Q: The target is a thiamine pyrophosphate enzyme central domain-containing protein from Pseudomonadota.

Target sequence: MLPTDADLGRAAEVLNAGERIAILVGAGALAATDEVMEVAELLGAGVAKALLGKAALPDELPYVTGAIGLLGTKPSWNMMMDCDTLLMVGSRFPYSEFLPKEGQARAVQIDLDPKMLSIRYPMEVNLVGDSAVTLRALLPLLQRKTERAWRATIEKNVATWWQLLEERAMMDADPINPQRMFWELSSRLPERCILLPGPVSASNSSTRTRSATRCS

Starting minibinder sequence: SIEMALYVLADFLYFMSMFDKEFDELFNEFAQKLMELQDSDDYTDEGMQKLFDEYLPRVMALMERKSQ

The two are predicted to dock like this:
């Protein structure tokens, strides 16, 4: 499925006018890796990943900021809070508070399901289509950005974040503890989810006390 | 909401996948199942709760093994 020429033209106008372009990829972009990379290069954009889009691009790419969300990366947060243009590719990410603020960004969304368009952000242009096919059709309409300061800022933030994470892992006397992380997240789950059935010993440990370490 | 709970679980697994291959494998499995559910007629509170109930114990068990 491919959007109309008129819709592609309007999307290209928004993206070509952008100076600080953020791309967010989700599950619908998993088959569009090459196309996303080409668009990101032309637009001098950074790329964040919605959670189900983890496999859409390699994390080692210098402009891939990582996940958005509750445990998302600082570069992803900074990019979303500072961008003037958003391109969402196959993402149905439910946490609108991690997207640009209302009125901050001009936005374009690509999704196969027209019911999912404009749900999470007020999109200026909605493109109903397959992500790879749509991005391939969009590419000849995009103008290469000559100003690269935005891209350089993103890449610096990404490099700094990975260095900081590595330093914390090596310098902490108490390394990343999965149970502690999950406990901190579980306070944000509905109460019934905290009491979920599981192995009797695990379930009893979870509900017996409010221990931060969960008997570990 | 149950959808929010599923995405909190996904968020945790994605984060842990950066540091641990077993969490990465569990994330990939969970993500595939969630995508299949979203594309089906079963993307309802009941279907989402069933998926969450399937994976939460496995996530908890993996966490317990890694903390030993």
């Amino acid at each position: 499925m491919l959007p109309t020429d008129a819709d592609l033209g309007r999307a290209a106008e928004v993206l070509n006018a952008g100076e600080r372009i953020a791309i967010l990829v989700g599950a619908g972009a998993l088959a569009a890796t090459d196309e996303v990379m080409e668009v990101a290069e032309l637009l001098g954009a950074g790329v964040a990943k919605a959670l189900l889009g983890k496999a859409a691009l390699p994390d080692e790419l210098p402009y891939v900021t990582g996940a958005i969300g509750l445990l998302g990366t600082k570069p992803s947060w900074n990019m979303m809070m500072d961008c003037d243009t958003l391109l969402m590719v196959g993402s149905r990410f439910p946490y609108s508070e991690f997207l640009p603020k209302e009125g901050q960004a001009r936005a374009v969304q690509i999704d196969l399901d027209p019911k999912m368009l404009s749900i999470r952000y007020p999109m200026e242009v909605n493109l109903v289509g397959d992500s790879a096919v749509t991005l391939r059709a969009l590419l000849p309409l995009l103008q290469r950005k000559t100003e690269r300061a935005w891209r350089a800022t993103i890449e610096k933030n990404v490099a700094t974040w990975w260095q900081l994470l590595e330093e914390r892992a090596m310098m902490d006397a108490d390394p990343i503890n999965p149970q502690r992380m999950f406990w901190e997240l579980s306070s944000r789950l509905p109460e019934r989810c905290i009491l979920l059935p599981g192995p009797v010993s695990a379930s009893n440990s979870s509900t017996r006390t409010r221990s931060a370490t969960r008997c570990s | 909401s149950i959808e929010m709970a599923l995405y909190v679980l996904a968020d945790f697994l994605y984060f842990m996948s950066m540091f641990d291959k077993e969490f990465d494998e569990l994330f990939n499995e969970f993500a595939q199942k969630l995508m299949e559910l979203q594309d089906s007629d079963d993307y309802t509170d009941e279907g989402m709760q069933k998926l969450f109930d399937e994976y939460l114990p496995r996530v908890m068990a993996l966490m317990e093994r890694k903390s030993q």

All structures and outcomes here come from comparing computer predictions, not from measurements.

The first round is Ser17Asp, in the binder's first helix. What does it do?

A: Ser17 only grazes the target's Lys54. The mutation is predicted to be harmful, so the starting design remains the running best. The variant has no reliable pose, leaving no contacts to explain why an acid near a lysine fares poorly.

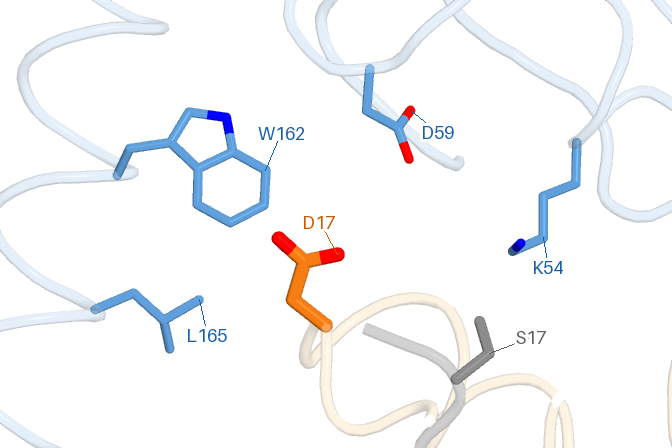
Ser17Asp is laid onto the earlier design's pose, with the old side chain gray, the new one orange and target residues, including Lys54 and Asp59, blue. The close-ups each come from a single predicted structure, whose polar contacts are dashed; the discussion ignores those that don't recur across predictions.

Q: What about Ala31Met, in the second helix?

A: Ala31 lightly touches the target's Leu52. The variant ranks lower and is dropped. It cannot be placed on the target with confidence, so a lack of room for methionine is only a guess.

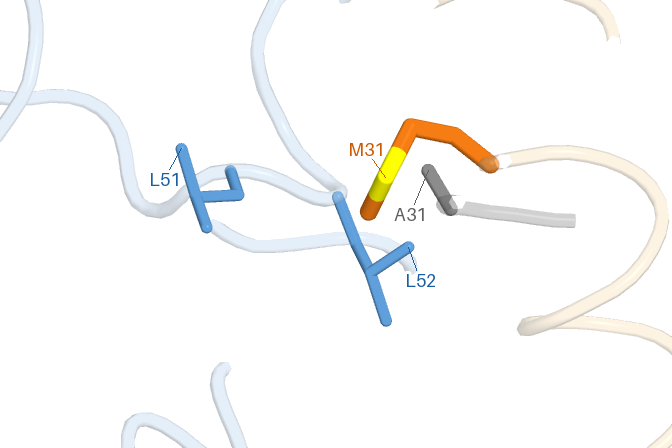
Ala31Met is shown beside the target's Leu51 and Leu52.

Q: How does Phe27Tyr fare in the same helix?

A: Phe27 rests against the target's Lys54. Tyrosine ranks far higher, and this becomes the running best. The ring stays on Lys54, and the added hydroxyl hydrogen-bonds to the backbone of the target's Leu51. The pose also shifts: the binder's Tyr7 trades packing against the target's Tyr95 for Leu51 and Leu52. The new bond probably anchors the helix without sacrificing ring packing, though the shift may contribute.

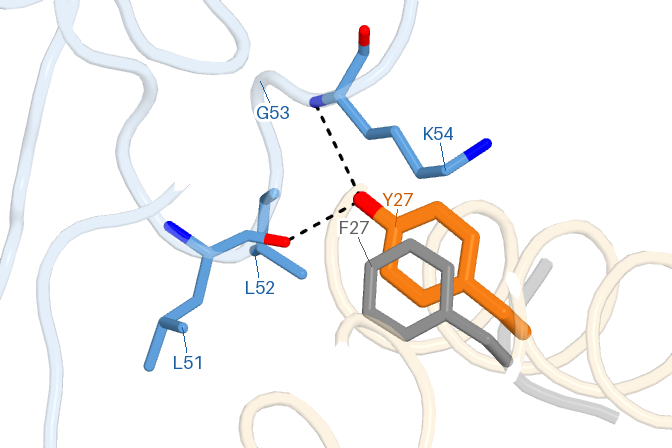
Phe27Tyr is shown with the target stretch from Leu51 to Lys54.

Q: With Tyr27 carried forward, what does Asp11Val do?

A: Asp11, in the first helix, lies against the target's Leu51, Gly69 and Leu70 and hydrogen-bonds to the backbone of Leu70 and Leu71. Valine is predicted to be very harmful and is not kept. No dependable pose emerges. A carboxylate can accept hydrogen bonds from a loop's backbone amides, and valine would presumably leave them without a partner.

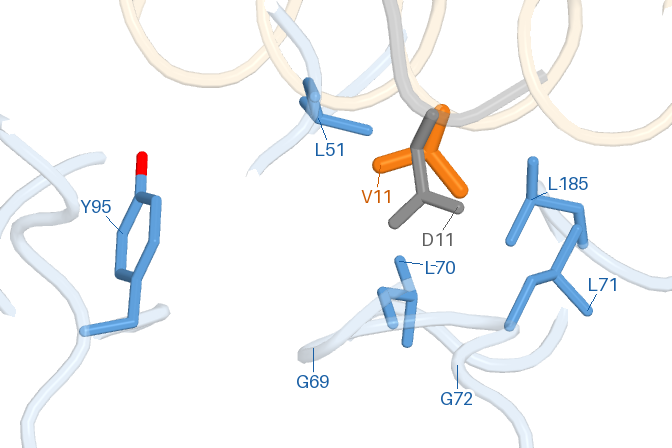
Asp11Val is shown with the target's Leu51, Gly69, Leu70 and Leu71.

Q: And Tyr7Ile, one helical turn away?

A: Tyr7 contacts the target's Leu51, Leu52 and Pro94. Isoleucine ranks lower, so tyrosine stays. The new side chain keeps Pro94 and picks up the target's Phe93 but misses the leucines. A short, branched residue probably covers these loops less well than a broad ring.

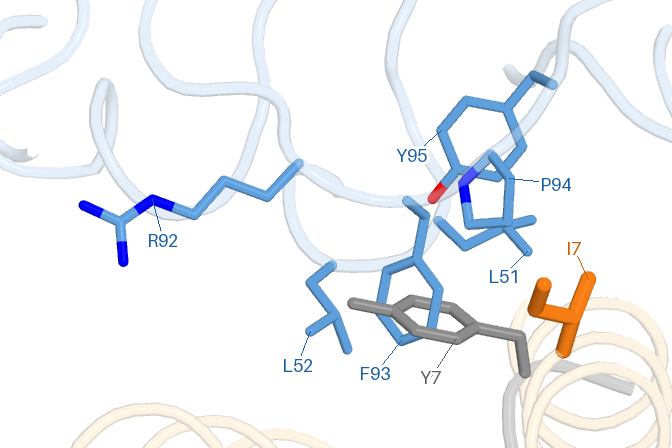
Tyr7Ile is shown among the target's Leu51, Leu52, Phe93 and Pro94.

Q: What happens with Tyr27Trp?

A: Tyr27 bonds to the backbone of the target's Leu51 and leans on Lys54. This variant ranks far lower than the running best and is set aside. Its placement is uncertain. Tryptophan is aromatic too, but its larger ring likely cannot put a hydrogen-bonding group where the hydroxyl sits.

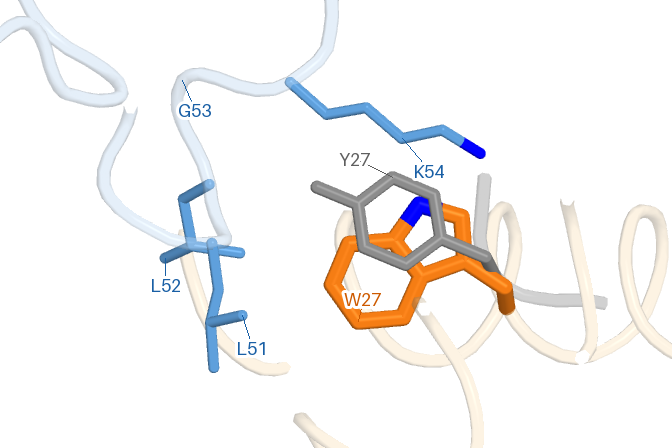
Tyr27Trp is shown near the target's Leu51 and Lys54.

Q: What about Tyr27Gln?

A: It replaces the same tyrosine, with its hold on the target's Leu51 and Lys54. The mutation is predicted to be very harmful, and Tyr27 stays. Again there is no trustworthy pose. Glutamine can hydrogen-bond but is flexible and has no ring, so the variants together suggest that this site favors a ring of the proper size with a polar tip.

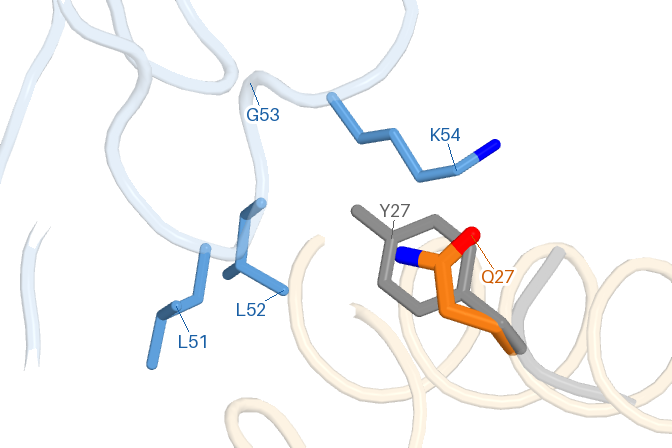
Tyr27Gln is shown with the target's Leu51, Leu52, Gly53 and Lys54.

Q: Back in the first helix, how does Phe15Leu compare?

A: Phe15 sits against the target's Leu71 and Met181. Leucine ranks far lower and is discarded. With no firm pose to inspect, the reason is tentative: leucine is hydrophobic too, but may be too small to fill the space between those residues.

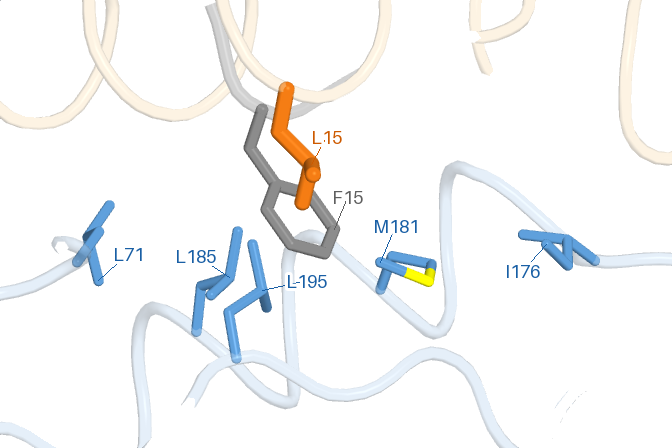
Phe15Leu is shown with the target's Leu71, Ile176 and Met181.

Q: What does Phe12Ile do?

A: Phe12 covers the target's Pro178, Met181, Phe182 and Leu185, a hydrophobic helix face. The mutation is predicted to be harmless but brings no gain, so the running best stands. Isoleucine keeps only Phe182 and Leu185, while elsewhere the binder's Ala10 and Asp11 gain packing against the target's Leu51 and Leu71, respectively. Partial coverage seems enough, perhaps helped by those adjustments.

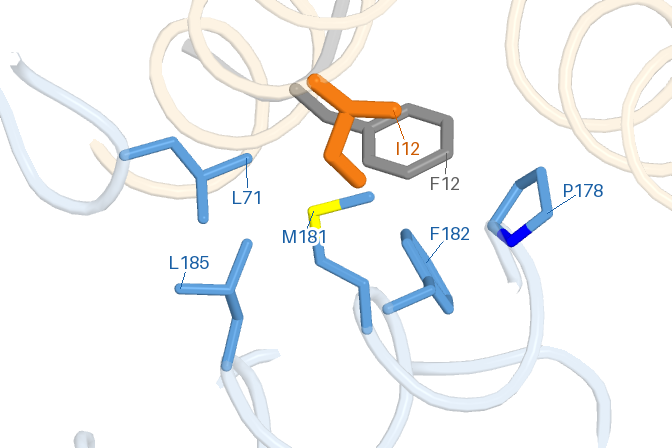
Phe12Ile is shown against the target's Pro178, Met181, Phe182 and Leu185.

Q: And Phe12Trp?

A: The starting point is again phenylalanine on the target helix from Pro178 to Leu185. Tryptophan ranks far lower and is not adopted. The prediction does not settle on a pose. Since the smaller isoleucine is tolerated, the likely problem is excess bulk.

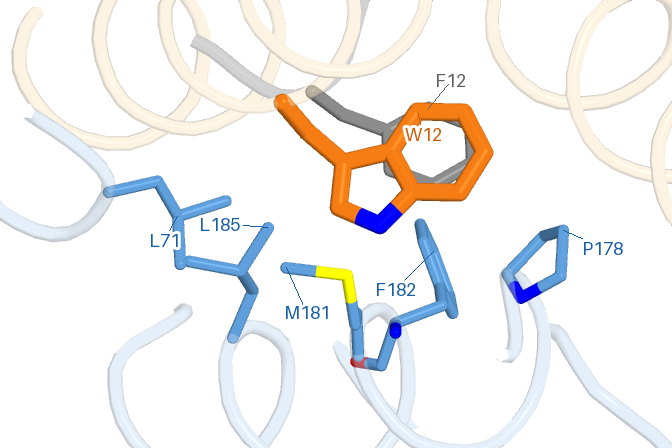
Phe12Trp is shown with the target's Leu71, Met181, Phe182 and Leu185.

Q: How does Asp11Ser turn out?

A: Asp11 holds the backbone of the target's Leu70 and Leu71 and touches Leu51 and Gly69. Serine is predicted to be harmful, though less so than valine, and aspartate stays. Ser11 touches the target's Leu51 and Leu71 without the backbone bonds. The pose shifts, and the binder's Tyr7 now bonds to the backbone of the target's Leu70. Serine probably suits this polar spot better than valine but lacks aspartate's reach and charge.

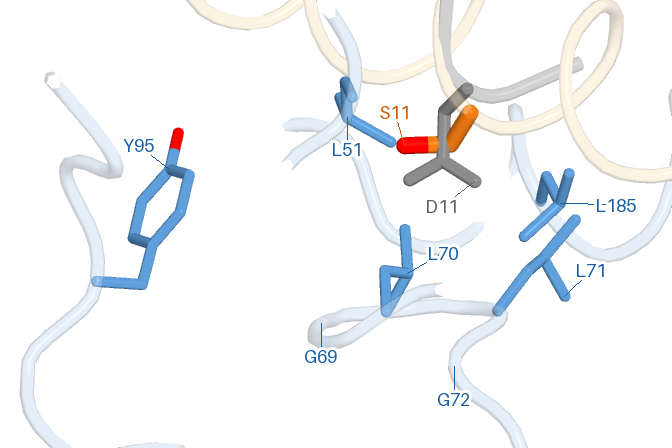
Asp11Ser is shown with the target's Leu51 and the loop from Gly69 to Gly72.

Q: What about Met63Ala, in the third helix?

A: Met63 lies across the target's Pro178, Gln179 and Phe182. Alanine is predicted to be helpful and joins Tyr27 in the running best. It still touches Pro178 and Gln179, while the binder's Leu9 and Leu56 take up contact with Phe182. The binder's Ser17 also gains a hydrogen bond to the target's Lys54. Although some packing is lost elsewhere, removing bulk may let the helices seat better.

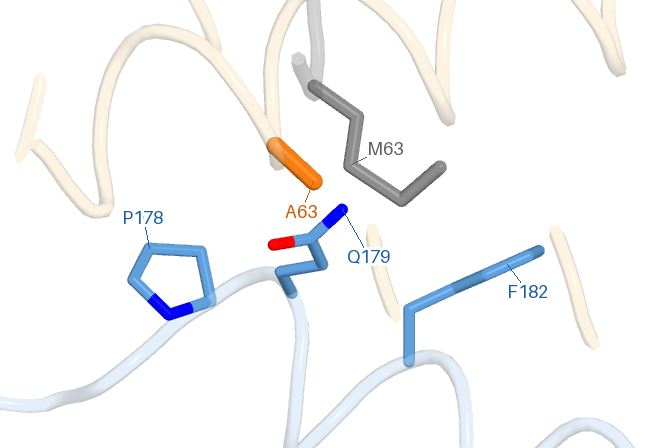
Met63Ala is shown beside the target's Pro178, Gln179 and Phe182.

Q: On that design, what does Ala5Gln do?

A: Ala5, in the first helix, has no consistent contact with the target. The variant ranks about level and is not carried forward. Glutamine reaches the target's Ile194, but that contact apparently adds little.

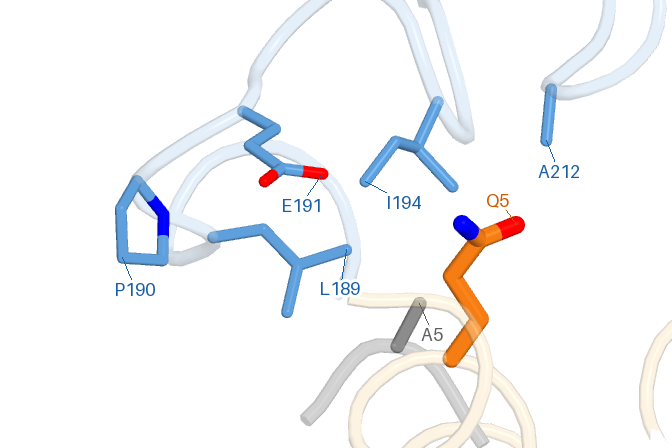
Ala5Gln is shown near the target's Leu189, Pro190 and Ile194.

Q: How does Ala63Tyr compare?

A: Ala63 touches the target's Pro178 and Gln179. Tyrosine ranks lower, so alanine remains. Tyr63 hydrogen-bonds to the backbone of the target's Gln179 and Arg180 and meets Phe182. Elsewhere, however, the binder loses Glu3's salt bridge to the target's Arg120, Tyr7's backbone bond to the target's Tyr95 and Met16's contact with the target's Ile176. As with methionine, a large residue here seems to gain local contacts at the expense of the wider fit.

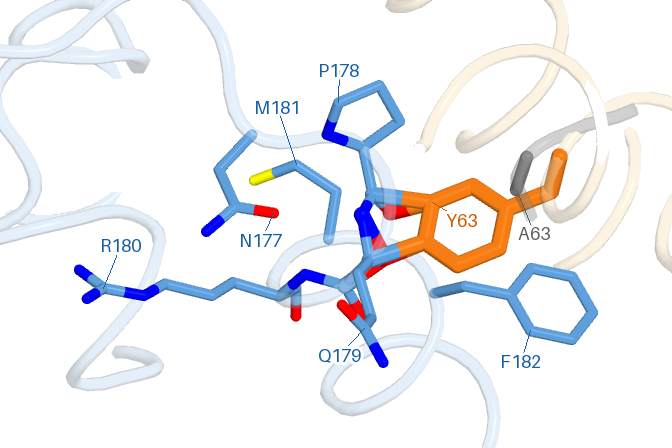
Ala63Tyr is shown with the target stretch from Asn177 to Phe182.

Q: What happens with Ala10Leu?

A: Ala10, in the first helix, just brushes the target's Leu51 and Leu52. Leucine ranks higher and enters the running best. It packs against both leucines, and the binder's Met35 gains contact with Leu52. The binder's Tyr7 gives up those leucines and its backbone bond to the target's Tyr95. The longer side chain likely fills a hydrophobic gap that alanine leaves open.

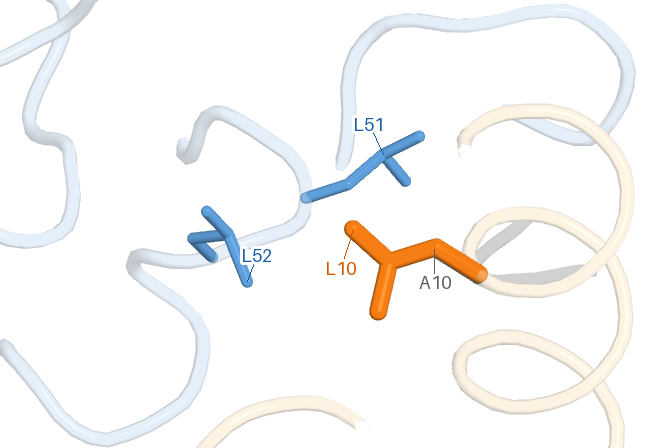
Ala10Leu is shown beside the target's Leu51 and Leu52.

Q: And Ile2Leu, near the start of that helix?

A: Ile2 rests on the target's Cys215. The swap is predicted to be harmless, with no advantage, so isoleucine stays. Leucine only skims the target's Cys193, suggesting that the exact packing at this end matters little.

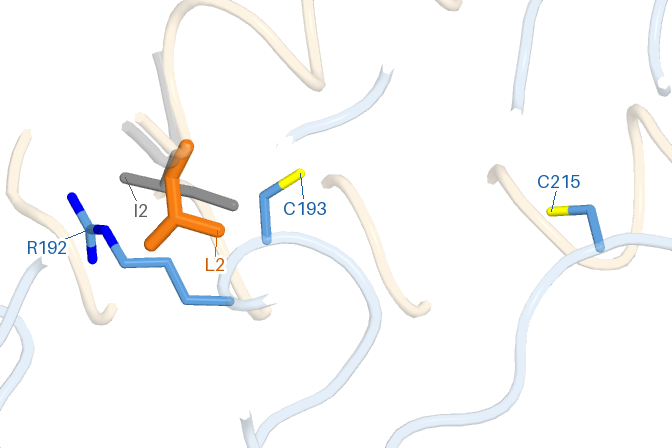
Ile2Leu is shown with the target's Arg192, Cys193 and Cys215.

Q: What does Gln49Asn do in the third helix?

A: Gln49 makes glancing contact with the target's Arg214 and Cys215. The ranking is essentially unchanged, and the running best stands. The shorter asparagine has no lasting target contact, which fits a position that contributes little.

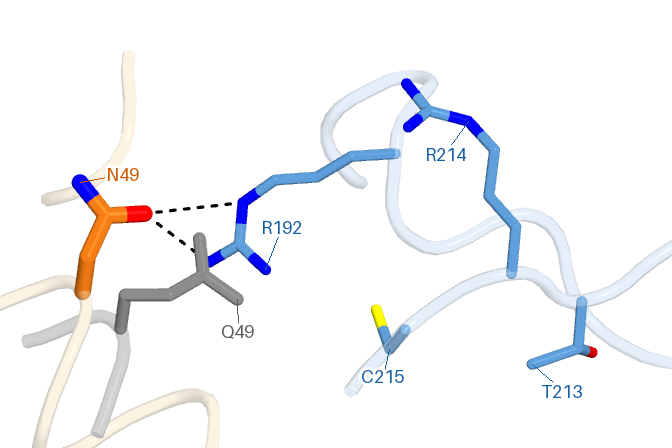
Gln49Asn is shown near the target's Arg214 and Cys215.

Q: Which design ranks highest overall?

A: The one carrying Ala10Leu + Phe27Tyr + Met63Ala. It ranks far higher than the start, and its interface is predicted with confidence.

Final sequence: SIEMALYVLLDFLYFMSMFDKEFDELYNEFAQKLMELQDSDDYTDEGMQKLFDEYLPRVMALAERKSQ

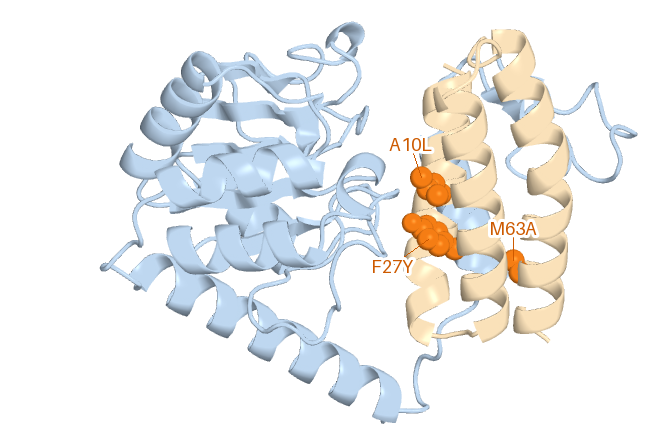
The whole final complex is shown with the target pale blue, the binder pale orange and the side chains changed by Ala10Leu + Phe27Tyr + Met63Ala as orange spheres.

Q: What does this target want from a binder?

A: The predictions favor well-placed hydrogen bonds to the target's loop backbones, surrounded by fitted hydrophobic packing. The binder's polar anchors are Asp11, which bonds to the target's Leu70 and Leu71, and Tyr27, which bonds to the target's Leu51 while its ring lies on Lys54.

For packing, they favor the binder's Phe15 against the target's Leu71 and Met181, Leu10 against the target's Leu51 and Leu52, and Tyr7 against the target's Pro94 and Tyr95. Binder position 12 accepts phenylalanine or isoleucine on the target helix bearing Phe182 and Leu185. Position 63 does best with a small alanine beside the target's Pro178. Binder positions 2, 5 and 49 are indifferent to the mutations tried.

The predictions disfavor replacing either anchor, trading the rings at binder positions 7 and 15 for smaller aliphatic side chains, or putting aspartate at 17. They also disfavor tryptophan at 12, methionine at 31 and large residues at 63, where extra local contacts come with a lower rank for the design as a whole.